Student: The target is the tetrapyrrole biosynthesis glutamyl-tRNA reductase dimerisation domain-containing protein from Candidatus Roizmanbacteria.

Target sequence: MLRKKIVEDQIRALKNREADRLSTLRYILAQIKNKEIDKKSFDATHDKQELTDEEVVAVLRKICKELIESIAAFKKGDRQDLVSEYQKQLVIVNSYLPKL

Starting nanobody sequence: QVQLVETGGGLVQTGGSLRLSCKASGRTSSIYAMGWFRQAPGKERDFVAKITSSDGSTTYADSVKGRFTISRDNASNMVYLLMNNLKPEDTAVYYCAASVLFPVGGELLDIAPYWGQGTQVTVSS

Computed backbone of the complex, before any changes:
């Protein structure tokens, strides 16, 4: 469900020529695929093993944490260009995460 | 950027009381709400109570209304959950959560909440 929504949004971003959104979604999907490869390496079947919604949320939370840490570091380094860039990515990744 | 530490869990008999505490540290000025969730063995994490920073309004799950009270000390960044008339079905790990607004340019973004590591509450028959 969540994985499928991210894939569909990537296709839409490509069709709409949203380069920044597309780049962020491709990064998210690469991280998801890396985790799926790790799951698959313990199973000699040919079946695909997609991440569950809970596992996708864990990947997204890790990405958000890393973005927030990077933004803080770039602010300390007076790199507002990178702050702005990473904030755009944070908005996109955060939009897939549940809130209280 | 925000760390949450729960304390006050333990073993109590049915009908008893406990008070849980949650201390927030780090960039706490951006916290706009704090709350408690609980997770019983083999079950999903369920909402218990929350309190907003702006006006102190509270929300409770139906299963705890009238028995549990959430409160906040803004000066110490503490949130409390007073649990009265405890029942065996209240047995769970209790987690503190904080909702934070994160600055993005000139605006504030509601980001995914921060969580504590939990404190065990066990209510014996």
């Amino acid at each position: 469900m969540l994985r499928k929504k991210i894939v569909e949004d990537q296709i839409r971003a490509l069709k709409n020529r949203e380069a920044d959104r597309l780049s962020t979604l491709r990064y998210i999907l690469a991280q998801i695929k890396n985790k799926e490869i790790d799951k698959k390496s313990f199973d000699a079947t040919h079946d695909k093993q997609e991440l569950t919604d809970e596992e996708v949320v864990a990947v997204l939370r890790k990405i958000c944490k890393e973005l927030i840490e990077s933004i803080a570091a770039f602010k300390k380094g007076d790199r507002q260009d990178l702050v702005s860039e990473y904030q755009k990515q944070l908005v996109i990744v955060n939009s897939y995460l549940p809130k209280l | 950027q925000v760390q949450l530490v729960e304390t006050g869990g333990g073993l109590v008999q049915t009908g008893g009381s406990l008070r849980l505490s949650c201390k927030a540290s780090g960039r706490t000025s951006s916290i706009y709400a704090m709350g408690w969730f609980r997770q019983a063995p083999g079950k999903e994490r369920d909402f218990v109570a929350k309190i907003t920073s702006s006006d102190g309004s509270t929300t409770y799950a139906d299963s705890v209304k009238g028995r549990f009270t959430i409160s906040r000390d803004n000066a110490s960044n503490m949130v409390y959950l007073l649990m009265n008339n405890l029942k065996p079905e209240d047995t769970a790990v209790y987690y503190c959560a904080a909702s934070v607004l994160f600055p993005v340019g000139g605006e504030l973004l509601d980001i995914a909440p921060y969580w504590g590591q939990g404190t065990q509450v066990t209510v014996s028959s």

All structures and binding outcomes here are predictions from a modelled interface, not measurements.

With each chain numbered sequentially, what does the nanobody swap I111S do?

Tutor: It is predicted to be strongly deleterious, so the starting design remains the parent sequence. I111, in CDR3, rests against target N94, and with serine there the nanobody has no reliable placement. Serine is small and polar, so the lost hydrophobic bulk probably matters.

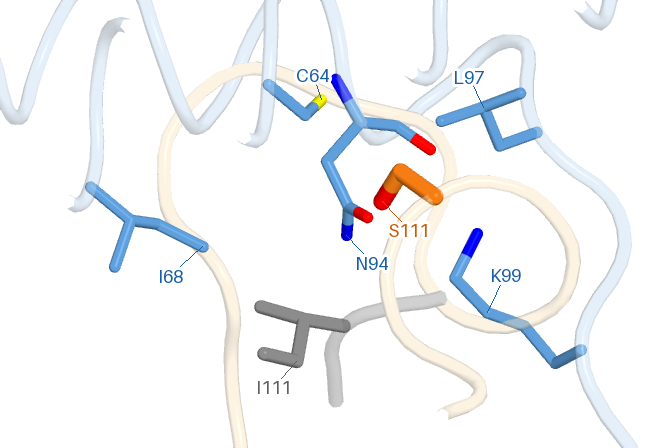
I111S overlaid on the parent pose near target I68, N94 and L97, with the old side chain gray, the new one orange and target residues blue. In every panel, a dashed line is a polar contact in that particular model; the text follows the consensus of the predictions, so the two can differ.

Student: What about S99Q with L109F, both in CDR3?

Tutor: This mutant scores far below the parent sequence. Binder S99 normally lies against target L100, and binder L109 against the target's helical L90, V91 and N94. No convincing pose remains. Both replacements are larger and may crowd the interface, but their effects can't be separated.

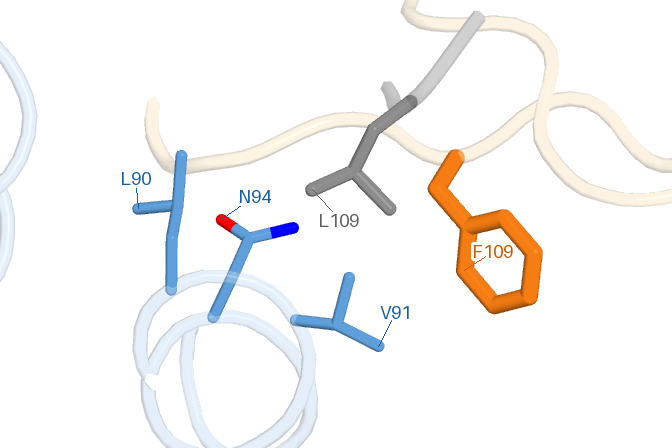
L109F overlaid on the parent pose beside target L90, V91 and N94.

Student: How do S53W in CDR2 and V100I in CDR3 fare?

Tutor: The pair is predicted to be beneficial, and this mutant becomes the parent sequence. Binder position 53 makes no lasting contact before or after, while the longer I100 just reaches target I68. Elsewhere, binder K50 now packs against target L100 and hydrogen-bonds to its backbone, and binder I111 meets target I68. Binder A112 lets go of target N94 and L97, and binder P113 of target L100. The gain may come from this resettling, though neither swap can be credited alone.

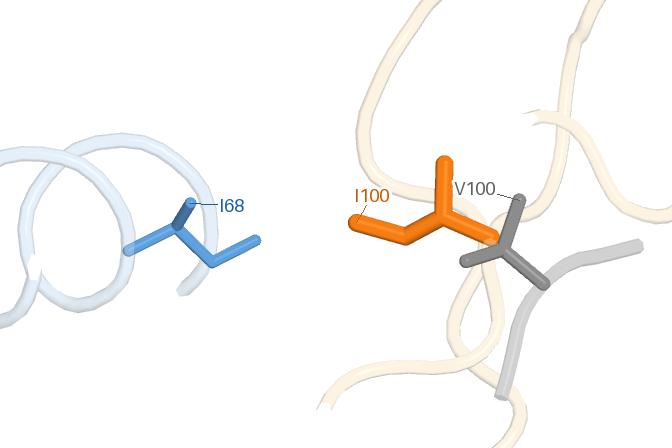
V100I beside target I68.

Student: And the CDR3 swaps L109V, D110E and A112G together?

Tutor: The modelled interaction gets weaker, so the parent sequence stays. The shorter V109 loses target L90 and only grazes V91 and N94. Binder E110 keeps the backbone hydrogen bond to target N94. Binder A112 lies against target L100, whereas G112 merely brushes target P98, and binder W115 leaves target R61. Thinner packing on the helix is a plausible cause, but this mutant doesn't isolate it.

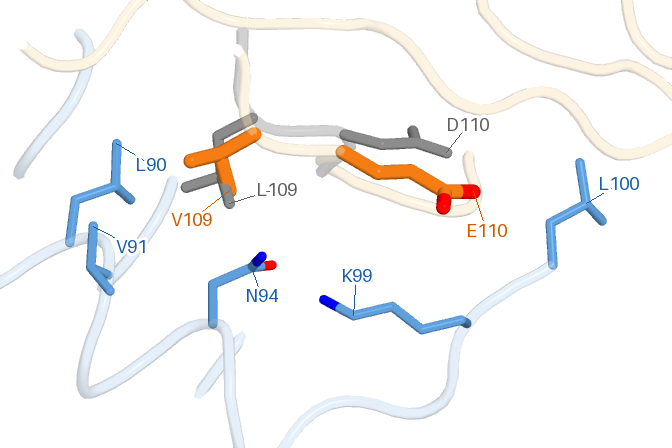
L109V and D110E with target L90, V91, N94, K99 and L100.

Student: What happens with K50F in CDR2 and V104L in CDR3?

Tutor: They are expected to reduce affinity sharply, and neither is kept. The complex can't be placed with confidence. Phenylalanine cannot make the lysine's hydrogen bond to the backbone of target L100, and leucine may fit poorly where valine meets target Q87 and V91. Either could be responsible.

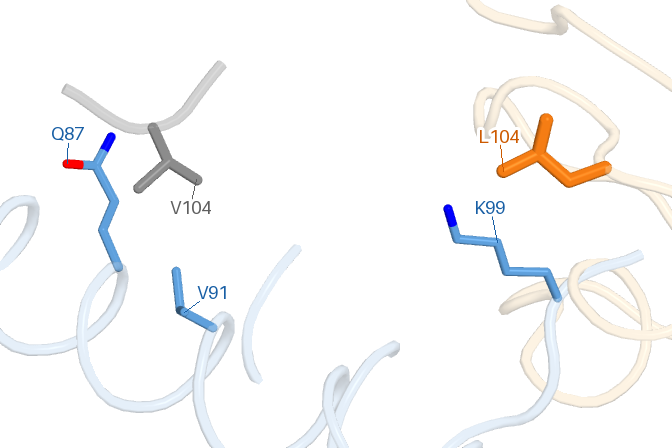
V104L overlaid on the parent pose near target Q87, V91 and K99.

Student: Suppose Y32N in CDR1 accompanies D110E and A112G?

Tutor: That mutant is predicted to bind more tightly and becomes the parent sequence. Neither residue at binder position 32 holds a target contact. E110, one carbon longer than aspartate, keeps its backbone bond to target N94, and also packs against target K99 and hydrogen-bonds to the backbone of target L100. Binder G112 trades alanine's packing on target L100 for a backbone bond to target R61. Meanwhile, binder P103 loses its bond to target Q87, and binder I111 and W115 lose their packing on target N94 and R61, respectively.

Glutamate's reach and glycine's flexibility may both help. The same two swaps score below the parent sequence when joined by L109V, so that valine may be costly, or Y32N may help indirectly.

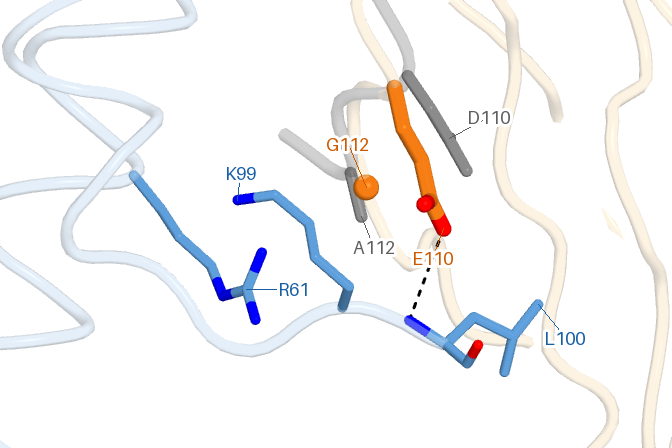
D110E and A112G with target R61, K99 and L100.

Student: What does V104I do alone?

Tutor: It is predicted to be neutral, and the parent sequence keeps valine. Valine touches target Q87 and V91, while isoleucine touches only Q87. A slightly larger beta-branched side chain seems tolerated without adding anything.

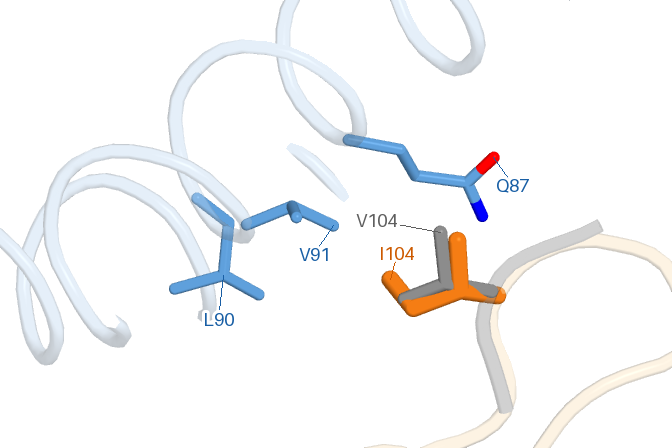
V104I with target Q87, L90 and V91.

Student: And L109V by itself?

Tutor: It is predicted to bind more weakly, so leucine stays. Valine again loses target L90 and makes only glancing contact with V91 and N94. Binder P103 regains its bond to target Q87 and binder I111 its packing on target N94, but these don't compensate. Leucine's extra length appears necessary to cover this largely hydrophobic patch of helix.

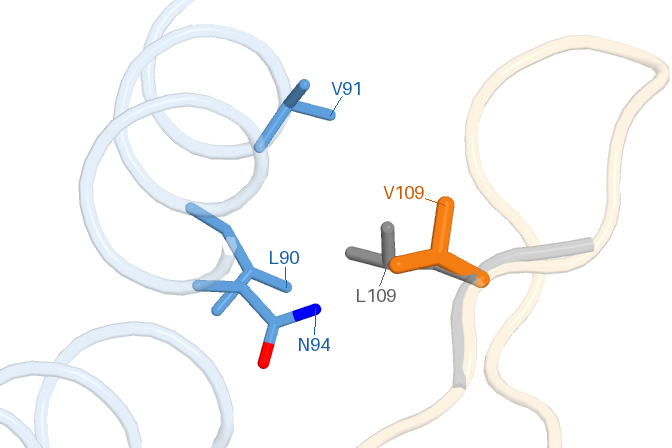
L109V with target L90, V91 and N94.

Student: How does V104F compare?

Tutor: It scores far below the parent sequence and is dropped. Valine's fit against target Q87 and V91 gives way to an uncertain pose. Since isoleucine is tolerated, the likely problem is too little room for an aromatic ring.

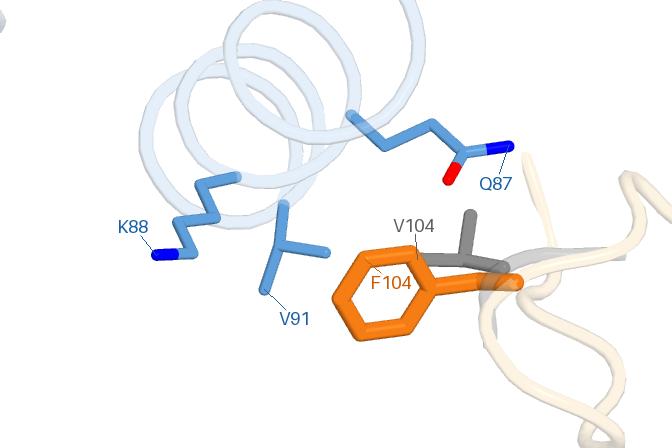
V104F with target Q87, K88 and V91.

Student: What about S99T with E110R?

Tutor: The modelled interaction gets much weaker, leaving the parent sequence unchanged. Binder S99 and E110 both normally engage target L100, and the mutant has no dependable pose. Arginine would put positive charge beside target K99, and threonine adds a methyl group where space may be tight. Neither explanation is tested separately.

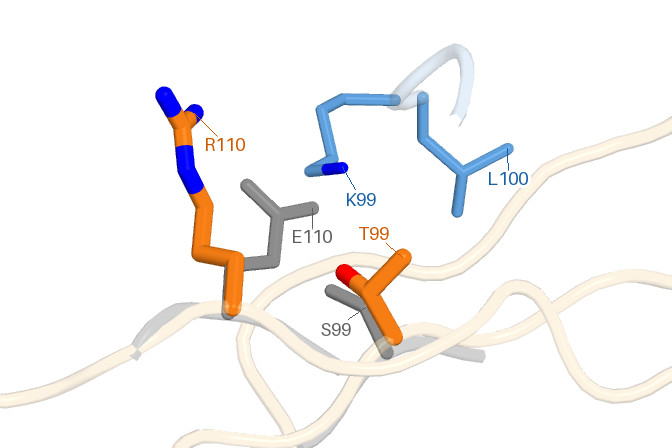
E110R and S99T with target K99 and L100.

Student: What comes of E107G, in CDR3?

Tutor: It is expected to enhance affinity and joins the parent sequence. Neither glutamate nor glycine here keeps contact with the target, but the backbones of binder P103 and G105 both gain hydrogen bonds to target Q87. Glycine permits backbone angles that other residues resist, so it may let the loop settle against the helix.

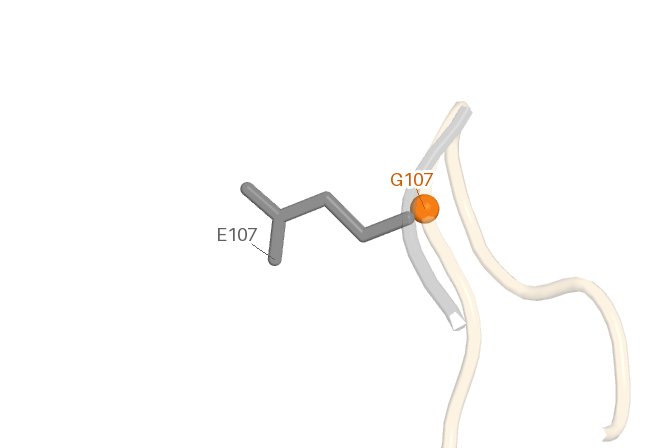
E107G, with no target residue near enough to be drawn.

Student: And L109D with I111T?

Tutor: The pair is predicted to be highly deleterious and is discarded. In the parent sequence, L109 covers target L90, V91 and N94, while I111 lies against target I68 and L90. The mutant finds no reliable pose. A charge and a smaller polar group probably suit these greasy surfaces badly, since burying them means stripping away their water.

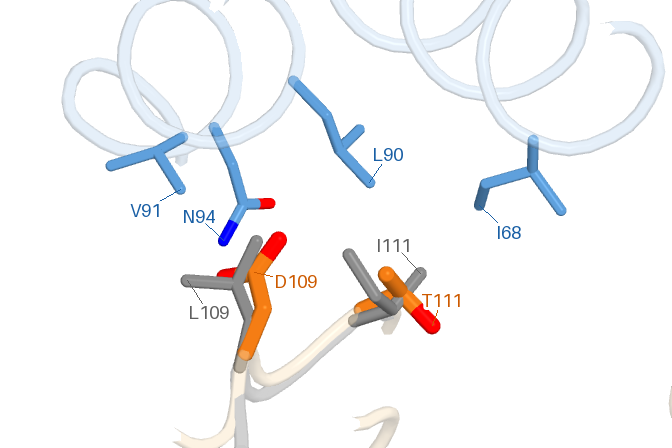
L109D and I111T overlaid on the parent pose near target I68, L90, V91 and N94.

Student: What does I111K do?

Tutor: It is predicted to bind far more weakly, so isoleucine stays. No trustworthy pose replaces the packing against target I68 and L90. Lysine has a long carbon chain, but its charged tip would lie near those hydrophobic residues and target K65. Together with I111S, this suggests the position needs a nonpolar side chain.

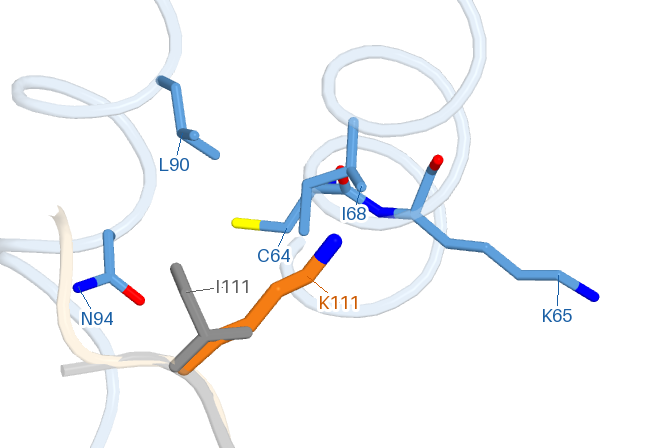
I111K overlaid on the parent pose near target K65, I68, L90 and N94.

Student: How about S99D?

Tutor: It scores below the parent sequence, which keeps serine. Aspartate still packs against target L100 and adds a hydrogen bond to its backbone, and binder Q1 picks up target I68. However, binder E110 loses its contacts with target K99 and L100. The two acidic side chains may compete for the same spot, so a new hydrogen bond need not be a net gain.

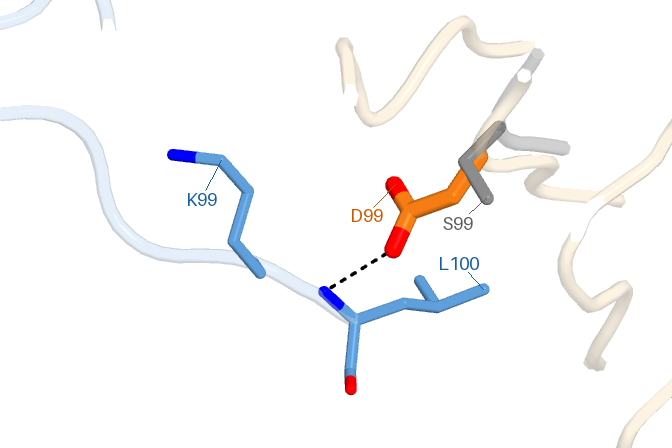
S99D with target K99 and L100.

Student: And E110Y?

Tutor: It is expected to reduce affinity greatly and isn't carried forward. Tyrosine keeps glutamate's contacts with target N94, K99 and L100, and even adds packing against L100. But binder K50 loses both its packing and its hydrogen bond there. The ring may displace that lysine, or the negative charge may be missed between binder K50 and target K99. The contacts alone don't explain so large a drop.

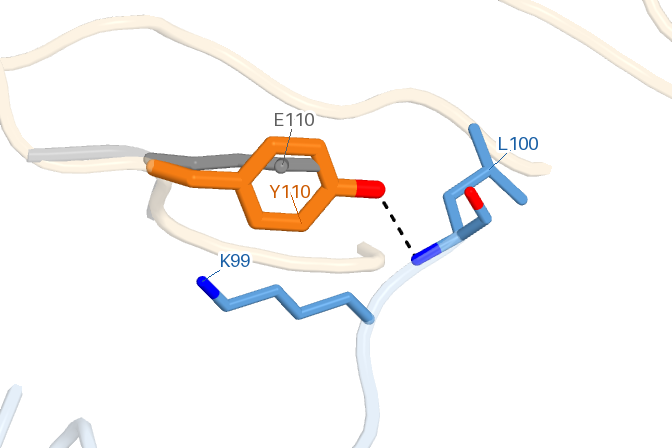
E110Y with target K99 and L100.

Student: What happens with P103Y and E110S?

Tutor: The mutant is predicted to bind much more weakly, and the parent sequence stands. Binder P103 normally bonds through its backbone to target Q87, and E110 reaches target K99 and L100, but this pose is too uncertain to read. Removing proline may reshape the loop, and serine lacks glutamate's length and charge.

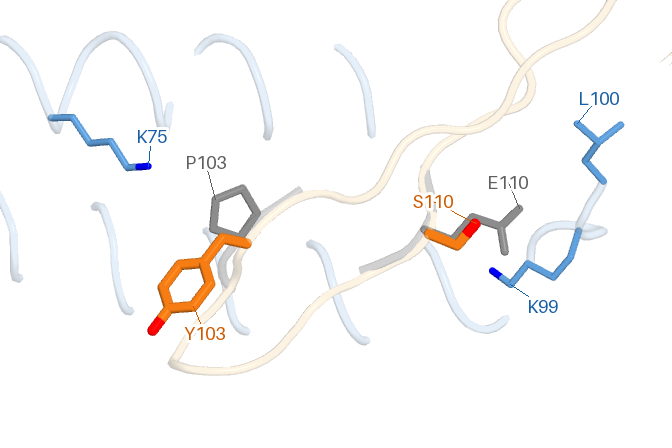
E110S and P103Y with target K75, K99 and L100.

Student: What about P103T with I111N?

Tutor: It scores far below the parent sequence and is set aside. T103 loses the backbone bond to target Q87 and only skims that residue. N111 hydrogen-bonds to target N94 instead of packing against target I68 and L90. Binder F102 also loses target I71, although binder P113 gains a backbone bond to target R61 and packing on target P98. The new contacts seem a poor trade for hydrophobic packing, but either swap could contribute.

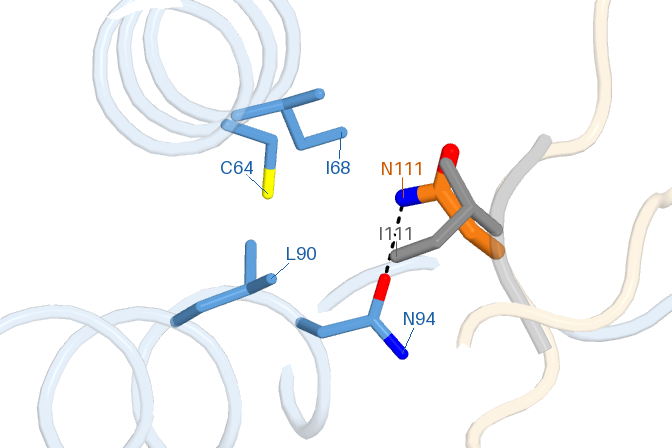
I111N with target C64, I68, L90 and N94.

Student: Which design is best overall?

Tutor: The one carrying Y32N, S53W, V100I, E107G, D110E and A112G. It scores far above the start, and its predicted interface is moderately confident.

Final sequence: QVQLVETGGGLVQTGGSLRLSCKASGRTSSINAMGWFRQAPGKERDFVAKITWSDGSTTYADSVKGRFTISRDNASNMVYLLMNNLKPEDTAVYYCAASILFPVGGGLLEIGPYWGQGTQVTVSS

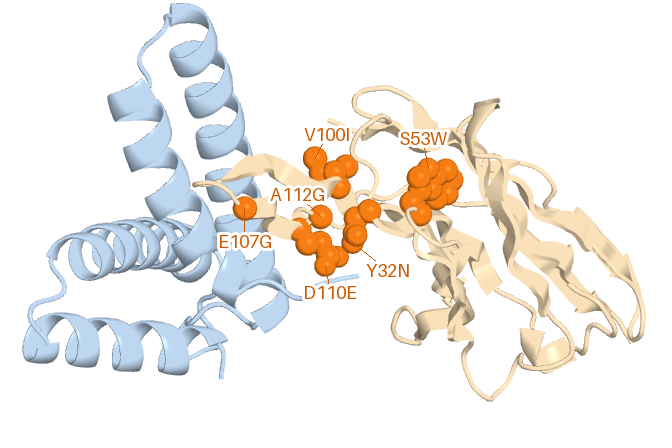
The whole final complex, with the target pale blue, the binder pale orange and side chains that differ from the start as orange spheres.

Student: What does this target want from a binder?

Tutor: The predictions favor a hydrophobic CDR3 face against the target's helices. Binder F102 covers target I68, I71 and L90, binder L109 covers target L90, V91 and N94, and binder I111 meets target I68 and L90. Leucine does better than valine at 109, while 104, facing target Q87 and V91, suits valine or isoleucine.

They also favor a loop that can offer backbone hydrogen bonds, from binder P103 and G105 to target Q87, E110 to target N94, and G112 to target R61. Glycine at 107 appears to help without touching the target.

At the end of the target chain, L100 is cradled by binder F37, K50, S99 and P113, with binder E110 reaching in beside target K99. Here the predictions favor keeping the binder's small serine at 99 and acidic glutamate at 110, and probably its lysine at 50.

They disfavor polar or charged residues at binder position 111, a shorter side chain at 109, phenylalanine at 104, aspartate at 99 and tyrosine at 110. Replacing binder K50 or P103 also looks risky, though that evidence comes only from paired swaps.